The target is a protein containing a Type IV pilus assembly PilZ domain, from Bacteria, and the binder is a nanobody; each chain is numbered sequentially from its first residue.

Target sequence: MDEKRGSVRWNIILPIRYMGFAKHNEGYARTKDLSTTGACVETVEKHEPGDKLNVMFEFPDVEGTVCVESEVIWQKHSQGFQEEYNYLTGLAFRRIRDCHKQCILDYVIDHHPQQLRERWWQGV

Starting nanobody, the first current lead: QVQLVESGGGLVQAGGSLRLSCAASGFTFEFAVMHWYRQAPGKEREWVAAINLSRGITHYADSVKGRFTISRDNAKNTVYLQMNSLKPEDTAVYYCNVQRYYLDGTYESYWGQGTQVTVSA

Predicted structure:
């Protein structure tokens, strides 16, 4: 009875491209984490909450580009090892098709087994 | 209701082979991954191998690479771990764990009860 259905975000670094709808917010970024509903990405450019971005994924097993309409929910200045990416940007996927969600799941399951390991040692 | 039943454990001499099975019921293989873990007495549980149940892609811990093979039989809803060239340090209780992921960003995780493998010198 106690099988829990937990939420999951994967700590996966994946290069992505994005294109803004206004102000020419175009660029390259990389994920810090990823789910079927959003991502935290490291960006070179500053973005404002409410900015709309088309995020473009190129998964190795998928022909073509997976394009997802997203919204910037938050951003903060990043301090760290990788100076070329100065900002952490939280994205919510506002329009993502089920077939594109499937692409994300397939990619994670097939290419990042370490992110799927059960974390039983951390508490119980 | 999901149930996992491991079998195939036993006593074997070093250099020998065993095949473990994990039979699943109440479960579909879409967006699912099966793991084998093992736990020796007095040690932490360690990951051994994984297989994507729908796509068949496999992964192995370095300590078993080349000796163990994970596979599946979708018609029987069963995953196997073929263990060759067994060593005394492979002695452990072996557990299967299955995880199923959903498009809404959630997942489920289930464990079997374990099967004992003992490798004598």
């Amino acid at each position: 009875m106690d099988e829990k259905r937990g939420s999951v975000r994967w700590n996966i670094i994946l290069p992505i491209r994005y294109m803004g709808f206004a102000k020419h917010n175009e660029g390259y970024a990389r994920t810090k984490d990823l789910s079927t509903t959003g991502a935290c990405v490291e960006t070179v450019e500053k973005h404002e909450p409410g900015d709309k971005l088309n995020v473009m994924f190129e998964f190795p097993d998928v022909e073509g580009t997976v394009c997802v309409e997203s919204e910037v929910i938050w951003q903060k200045h990043s301090q760290g090892f990788q100076e070329e990416y100065n900002y952490l940007t939280g994205l919510a996927f506002r329009r993502i098709r089920d077939c594109h969600k499937q692409c994300i799941l397939d990619y994670v399951i097939d290419h990042h087994p370490q992110q799927l390991r059960e974390r039983w040692w951390q508490g119980v | 209701q999901v149930q996992l039943v491991e079998s195939g454990g036993g006593l074997v001499q070093a250099g020998g082979s065993l095949r473990l099975s994990c039979a699943a019921s109440g479960f579909t293989f879409e967006f699912a991954v099966m793991h084998w873990y093992r736990q020796a007495p007095g040690k932490e549980r360690e990951w051994v191998a994984a297989i994507n149940l729908s796509r068949g892609i496999t992964h192995y811990a370095d300590s078993v690479k080349g000796r163990f093979t994970i596979s599946r039989d979708n018609a029987k809803n069963t995953v196997y771990l073929q263990m060759n060239s067994l060593k005394p340090e492979d002695t452990a209780v072996y557990y299967c764990n299955v995880q199923r992921y959903y498009l809404d960003g959630t997942y489920e995780s289930y464990w079997g009860q374990g099967t004992q493998v003992t490798v004598s010198a």

Every structure here, and every verdict on binding, comes from computation, not from a measurement at the bench.

Start in the nanobody with V33→I/L53→A. V33, in CDR1, packs against the target's L116; L53, in CDR2, has no steady contact with the target. Say whether this pair of edits raises predicted binding. It doesn't; it lowers it. The model finds no placement we can trust for this mutant, so its new contacts can't be read. Both edits keep greasy side chains, and the contacts offer no clear reason for the loss. The starting nanobody remains the current lead.

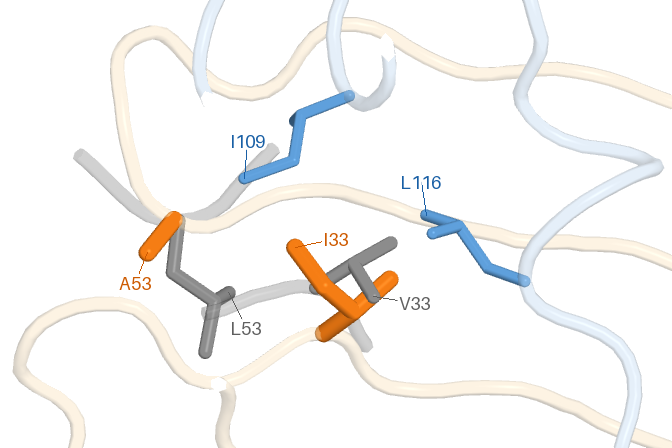
In this close-up of V33→I/L53→A, the old side chains are gray, the new ones orange, and the target's I109 and L116 blue. Here and below, any dashes link polar atoms that lie close in one sampled model; only those that persist from model to model count as bonds in the text.

Now take L53→A again, this time with Y110→D. L53 still touches nothing steadily, while Y110, late in CDR3, packs on the target's E3. Is predicted binding to the target enhanced by the L53→A/Y110→D variant? No, it is greatly diminished. Again there is no reliable placement to read. An acid arriving near the acidic E3 could be unwelcome, but that is only a guess, and L53→A changes at the same time. The lead stays put.

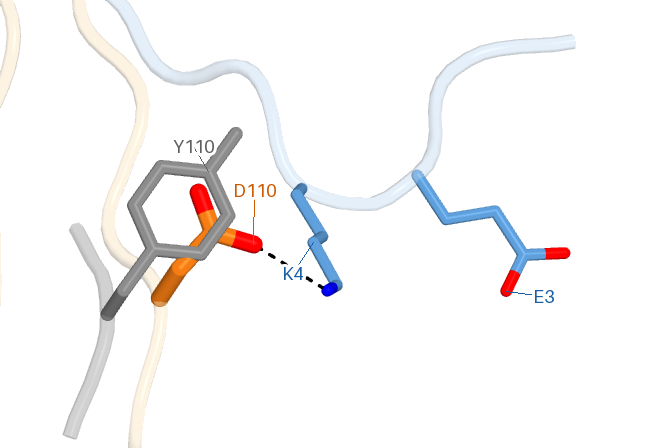
The Y110→D edit is shown beside the target's E3 and K4.

What about two neighbors in CDR2, L53→A/S54→G? Neither L53 nor S54 holds a steady contact with the target. Is this mutant predicted to be a stronger or weaker binder than the current lead? Weaker, by a large margin. The model can't settle where the mutant sits, and since neither original side chain was touching the target, the contacts don't explain the fall. The lead is unchanged.

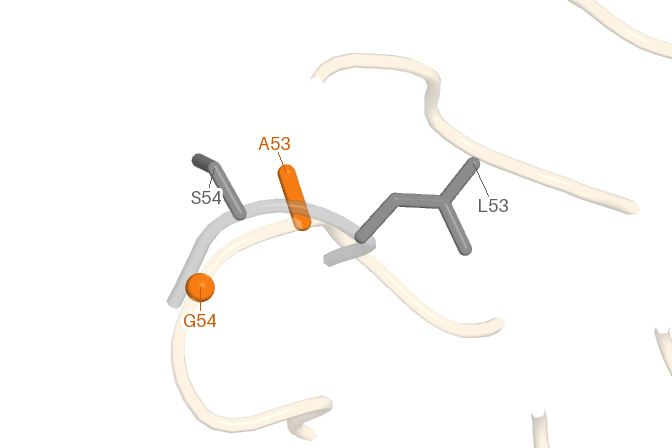
L53→A/S54→G is shown with no target residue close enough to be drawn.

Return to V33→I, now joined by R100→E in CDR3. V33 packs on the target's L116; R100 has no steady contact. Would V33→I/R100→E tighten or loosen the predicted grip on the target? Neither, it seems. I33 now packs on I109 instead of L116, E100 touches nothing steadily, and T106 elsewhere in CDR3 loses its packing on G6. One greasy contact replacing another may be why little changes. With no gain, neither edit is carried forward.

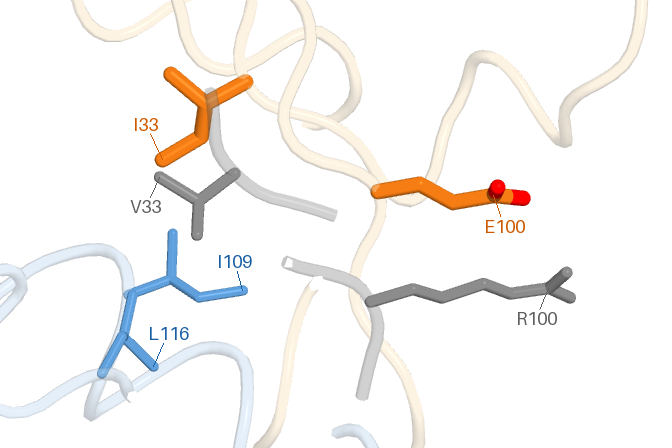
V33→I/R100→E is shown near the target's I109 and L116.

Next, two edits in the heart of CDR3: L103→Y/T106→P. L103 packs on the target's D98, K101 and Q102, and its backbone hydrogen-bonds to T36. T106 hydrogen-bonds to R5 and packs on R5 and G6. Would this pair help or hurt the predicted interaction? It hurts, badly. No dependable placement emerges. Proline has no hydroxyl to keep T106's hydrogen bond, which may be part of the cost, though the two edits can't be separated. The lead stands.

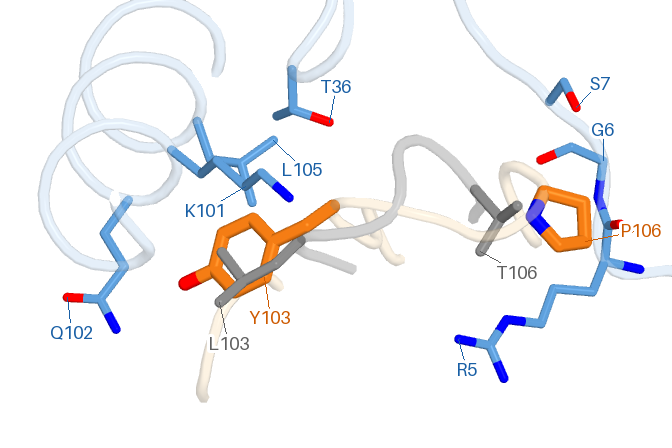
L103→Y/T106→P is laid onto the earlier design's position, near the target's R5, G6, S7, T36, K101, Q102 and L105.

Look now at F29→S/L53→A, one edit in CDR1 and one in CDR2. Neither F29 nor L53 steadily touches the target. Claim: this variant and the current lead are predicted to bind about equally. True or false? False; the variant is predicted to bind better. S29 and A53 still make no steady contact, so the interface doesn't say why, and neither edit can claim the credit alone. Both are carried forward: the current lead now has S29 and A53.

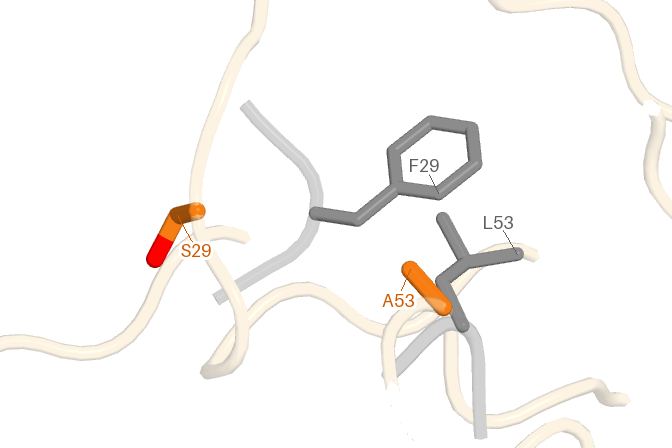
F29→S/L53→A is shown with no target residue close enough to be drawn.

From that lead, try R55→Y/Y107→F. R55, in CDR2, forms salt bridges with the target's D106 and D110. Y107, in CDR3, shares a backbone-to-backbone hydrogen bond with G6 and packs on G6, S7 and V8. Does this pair raise predicted binding? It doesn't; it lowers it sharply. The mutant has no trustworthy placement. Tyrosine carries no positive charge to pair with those acids, a likely contributor, but Y107→F may matter too. The lead keeps R55 and Y107.

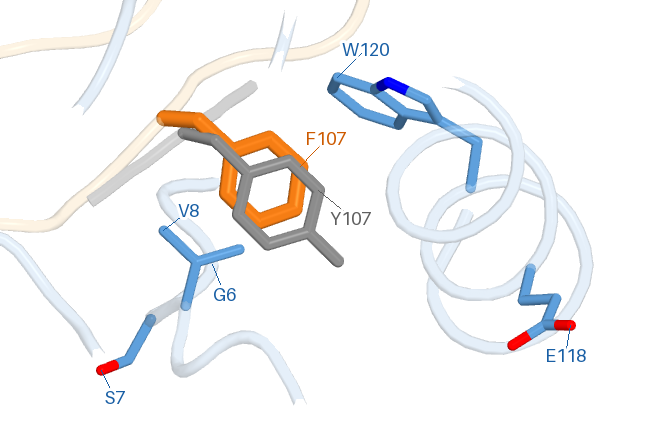
The Y107→F edit is shown near the target's G6, S7, V8, E118 and W120.

Consider Y102→F/L103→Q, side by side in CDR3. Y102 packs on the target's R5; L103 packs on D98, K101 and Q102, with its backbone hydrogen-bonded to T36. Is predicted binding enhanced? No, it is far weaker. The new contacts can't be read with confidence. Glutamine is more polar than leucine, and so is the tyrosine tried earlier at 103, so this spot may prefer a greasy side chain; both tests, though, came with a second edit. Nothing is carried forward.

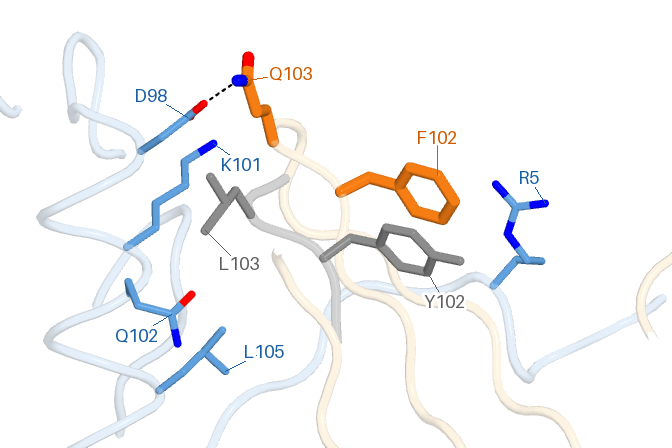
Y102→F/L103→Q is shown near the target's R5, D98, K101, Q102 and L105.

Suppose instead that Y102→N comes with Y107→E. Y102 packs on the target's R5, and Y107 has its backbone pairing with G6 and its packing on G6, S7 and V8. Is this mutant a stronger or weaker predicted binder than the current lead? Weaker. N102 only grazes K4 and T36. E107 gains a salt bridge with R119, packs on R119 and V8, and moves its backbone pairing to R5. Y101 gains I109 but loses V8; T106 gains K4; L103 loses its packing on Q102 and trades its backbone bond to T36 for one to K101. Perhaps the new charge pair doesn't repay this rearrangement. The lead holds.

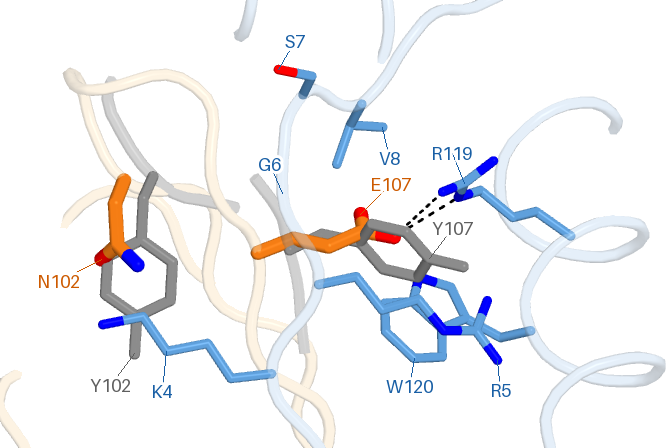
Y102→N/Y107→E is shown near the target's K4, R5, G6, S7, V8, R119 and W120.

Move back to CDR1 for E30→M/F31→G. E30 has no steady contact; F31 packs on the target's Q102. Would these edits tighten or loosen the predicted grip? Neither, by the model's account. M30 and G31 make no steady contact, while H59, over in CDR2, picks up packing on H111. That gain may offset losing the phenylalanine's contact. Without an improvement, the lead keeps E30 and F31.

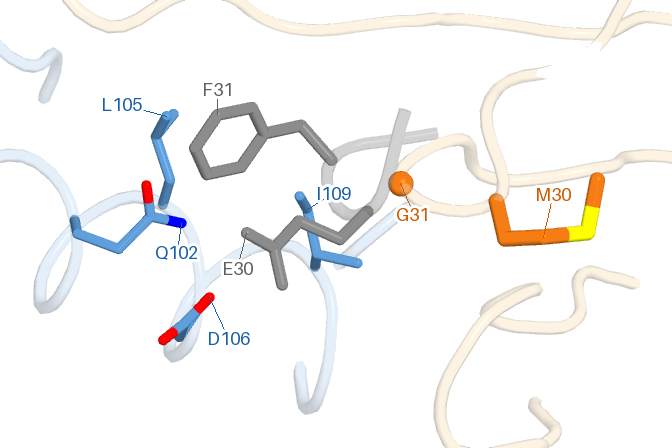
E30→M/F31→G is shown near the target's Q102, L105, D106 and I109.

Then there is I57→D/T106→Q. I57, in CDR2, packs on the target's D110; T106, in CDR3, packs on R5 and G6. Would the pair help or hurt the predicted interaction? Hurt, and severely. No placement is firm enough to describe. Putting an acid where isoleucine met D110 sets like charges near each other, a plausible source of trouble, though T106→Q could share the blame. The lead is untouched.

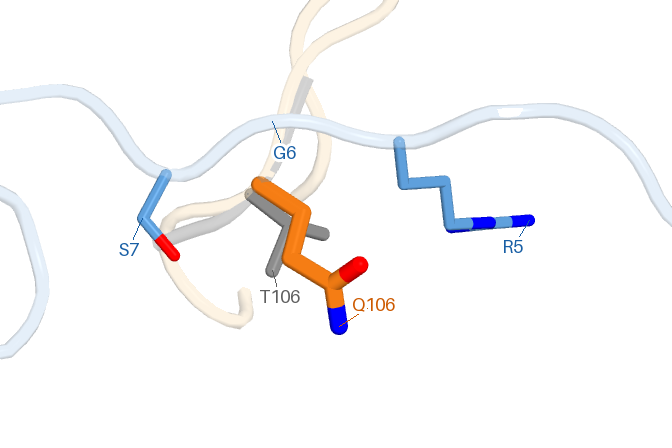
The T106→Q edit is shown near the target's R5, G6 and S7.

Try V33→I once more, with Y102→W. In this lead V33 packs on the target's I109 and L116, and Y102 packs on R5. Claim: the variant and the current lead are predicted to bind about equally. True or false? False; the variant is predicted to bind worse. Yet I33 still meets I109 and L116, and W102 still meets R5. The visible loss is H35's packing on L116, in CDR1, and that alone doesn't settle the cause. The lead remains.

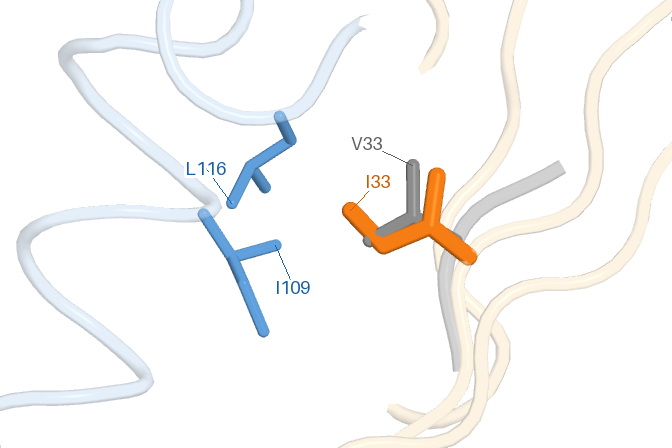
The V33→I edit is shown near the target's I109 and L116.

What of T106→N/E108→W in CDR3? T106 packs on the target's R5 and G6; E108 packs on R5 and forms a salt bridge with it. Does this pair raise predicted binding? It doesn't; it lowers it. N106 makes only faint contact with R5, G6 and S7, while W108 packs on E3 and R5. S109 and W111 gain backbone pairings with K4 and D2, and W111 also packs on E118. Against that, Y102 loses R5, D104 loses its salt bridge with R5, and Y107 loses S7. Losing negative charge around the basic R5 is a likely cost. The lead stays.

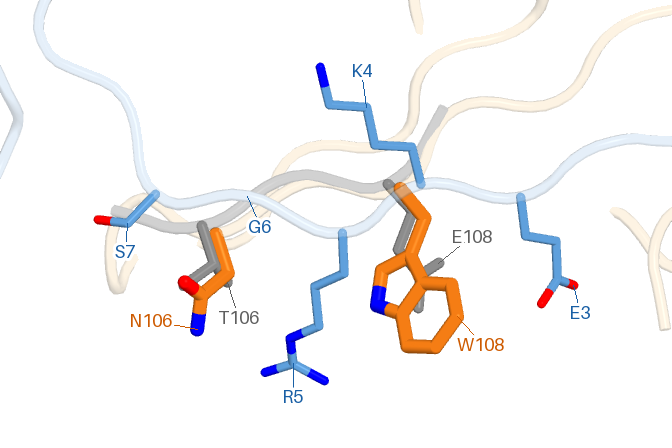
T106→N/E108→W is shown near the target's E3, K4, R5, G6 and S7.

Now Y110→D by itself, in the lead that already has S29 and A53. Y110 only brushes the target's E3. Is predicted binding enhanced? Yes, enhanced. D110 forms a salt bridge with the target's K4, and the nanobody shifts on the surface. F31 and Y101 gain packing on I109, and Q99 gains a hydrogen bond to Q115; V33 and H35 lose L116, and W47 loses R117. The new pairing of opposite charges probably helps. Notice the contrast: Y110→D with A53 but the original F29 was predicted far worse than the starting nanobody. D110 is now carried forward with S29 and A53.

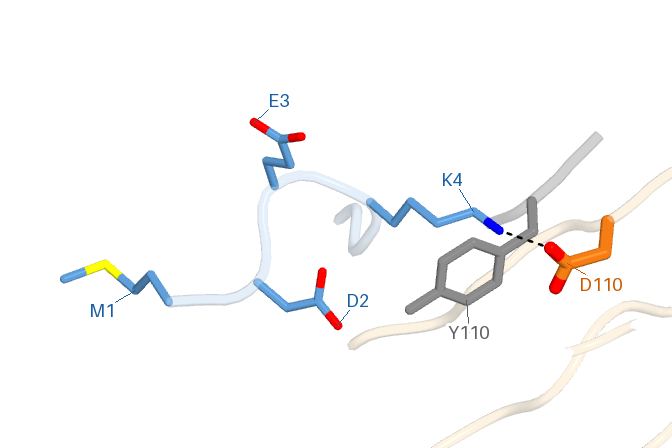
Y110→D is shown near the target's M1, D2, E3 and K4.

What happens if S29→F restores the original CDR1 residue, alongside E108→D? S29 has no steady contact; E108 packs on the target's R5. Is this mutant a stronger or weaker predicted binder? Much weaker. F29 still touches nothing steadily, and neither does D108. The nanobody shifts again: W47 gains R117 and Y101 gains L116, but F31 loses Q102, L105 and I109. Aspartate is shorter than glutamate, which may explain the lost contact with R5, though not necessarily the whole fall. S29 and E108 stay in the lead.

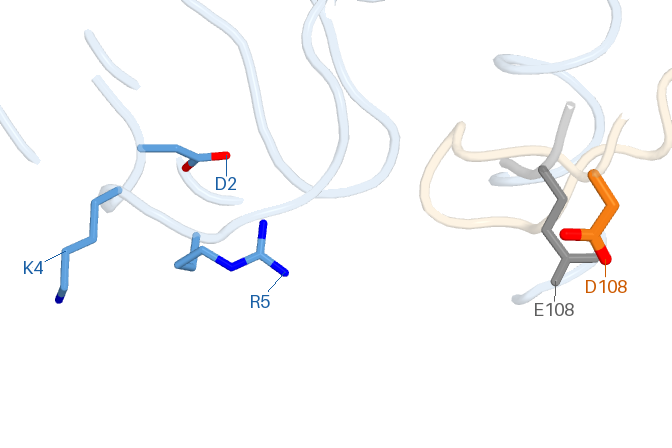
The E108→D edit is shown near the target's D2, K4 and R5.

Here is a single edit, G105→N in CDR3. G105 shares a backbone-to-backbone hydrogen bond with the target's V8, and its backbone also bonds to T36. Would G105→N tighten or loosen the predicted grip? Loosen it. N105 keeps those backbone bonds, adds side-chain hydrogen bonds to the backbones of V8 and T36, and packs on V8 and T37. Meanwhile Q99 and Y101 lose hydrogen bonds to Q115, and T106 loses G6. Perhaps the added bulk costs more around it than it earns locally. The lead keeps its glycine.

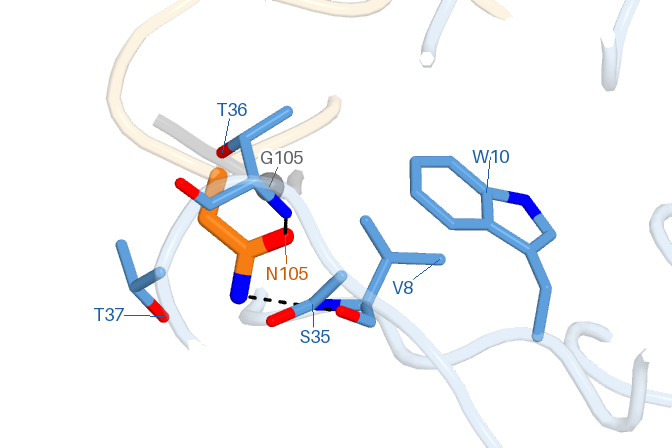
G105→N is shown near the target's V8, W10, S35, T36 and T37.

Finally, V33→I/S109→N, joining CDR1 and CDR3. V33 packs on the target's I109, while S109 barely meets K4. Would the pair help or hurt the predicted interaction? Help. I33 now packs on H112, and N109 has no steady contact. N52 gains a hydrogen bond to the backbone of I109, and Y101 gains V108; F31 loses I109, Q99 loses its bond to Q115, and Y101 loses V8. Isoleucine's extra greasy bulk may suit this new spot, but the edits aren't separated. Both are carried forward.

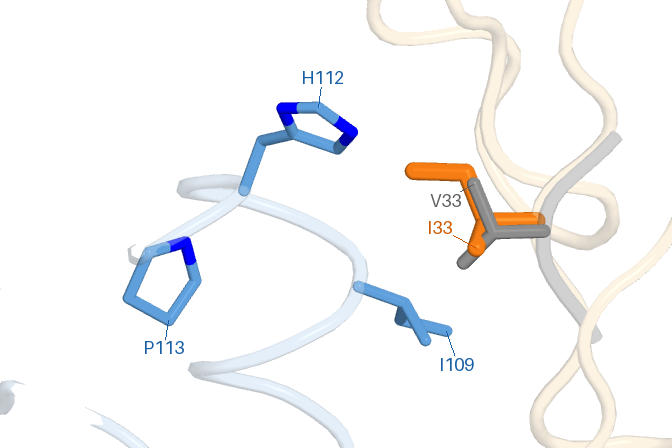
The V33→I edit is shown near the target's I109, H112 and P113.

So the overall best is the nanobody carrying F29→S, V33→I, L53→A, S109→N and Y110→D, predicted to bind far better than the starting one.

Final sequence: QVQLVESGGGLVQAGGSLRLSCAASGFTSEFAIMHWYRQAPGKEREWVAAINASRGITHYADSVKGRFTISRDNAKNTVYLQMNSLKPEDTAVYYCNVQRYYLDGTYENDWGQGTQVTVSA

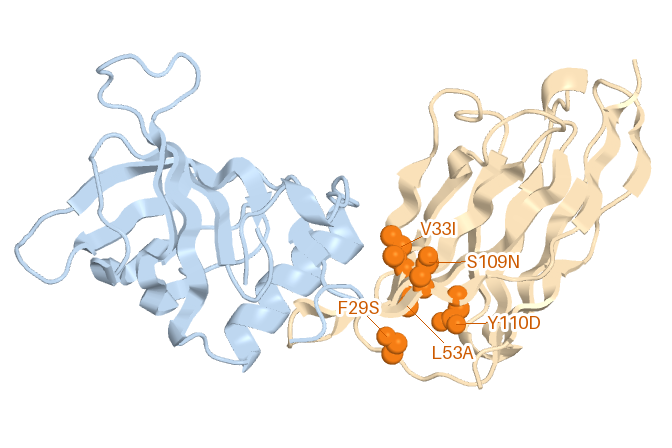
The whole final complex shows the target in pale blue and the nanobody in pale orange, with side chains that differ from the start as orange spheres.

What, then, does this target want from a binder? The predictions favor a positive charge at R55, facing the target's acidic D106 and D110, and a greasy residue at I57 beside D110; the edits that removed these did badly, but always in company. N52 adds hydrogen bonds to I109 and D110. Y101 offers a broad aromatic surface to W10, L105, V108 and I109.

In CDR3, keep leucine at 103, against D98, K101 and Q102, and glycine at 105, where backbone bonds reach V8 and T36. The glycine has the clearest support, because G105→N was tested alone. Keep Y107 for its contacts with G6, S7, V8 and Q115. T106 and Y102 also look best left alone: every replacement tried was predicted worse, though always with a partner edit.

Near the target's basic R5 and K4, the predictions favor acids, with glutamate kept at 108. Aspartate at 110 helps when serine is at 29, and phenylalanine at 29 looks risky even though it touches nothing. Isoleucine at 33 depends on its surroundings: it appears in losing, level and winning mutants. F31 packs on Q102 and L105, yet losing it alongside E30→M cost little.

Above all, avoid judging an edit by its new contacts alone. E107 gained a salt bridge and N105 gained hydrogen bonds, and both mutants were still predicted to bind worse.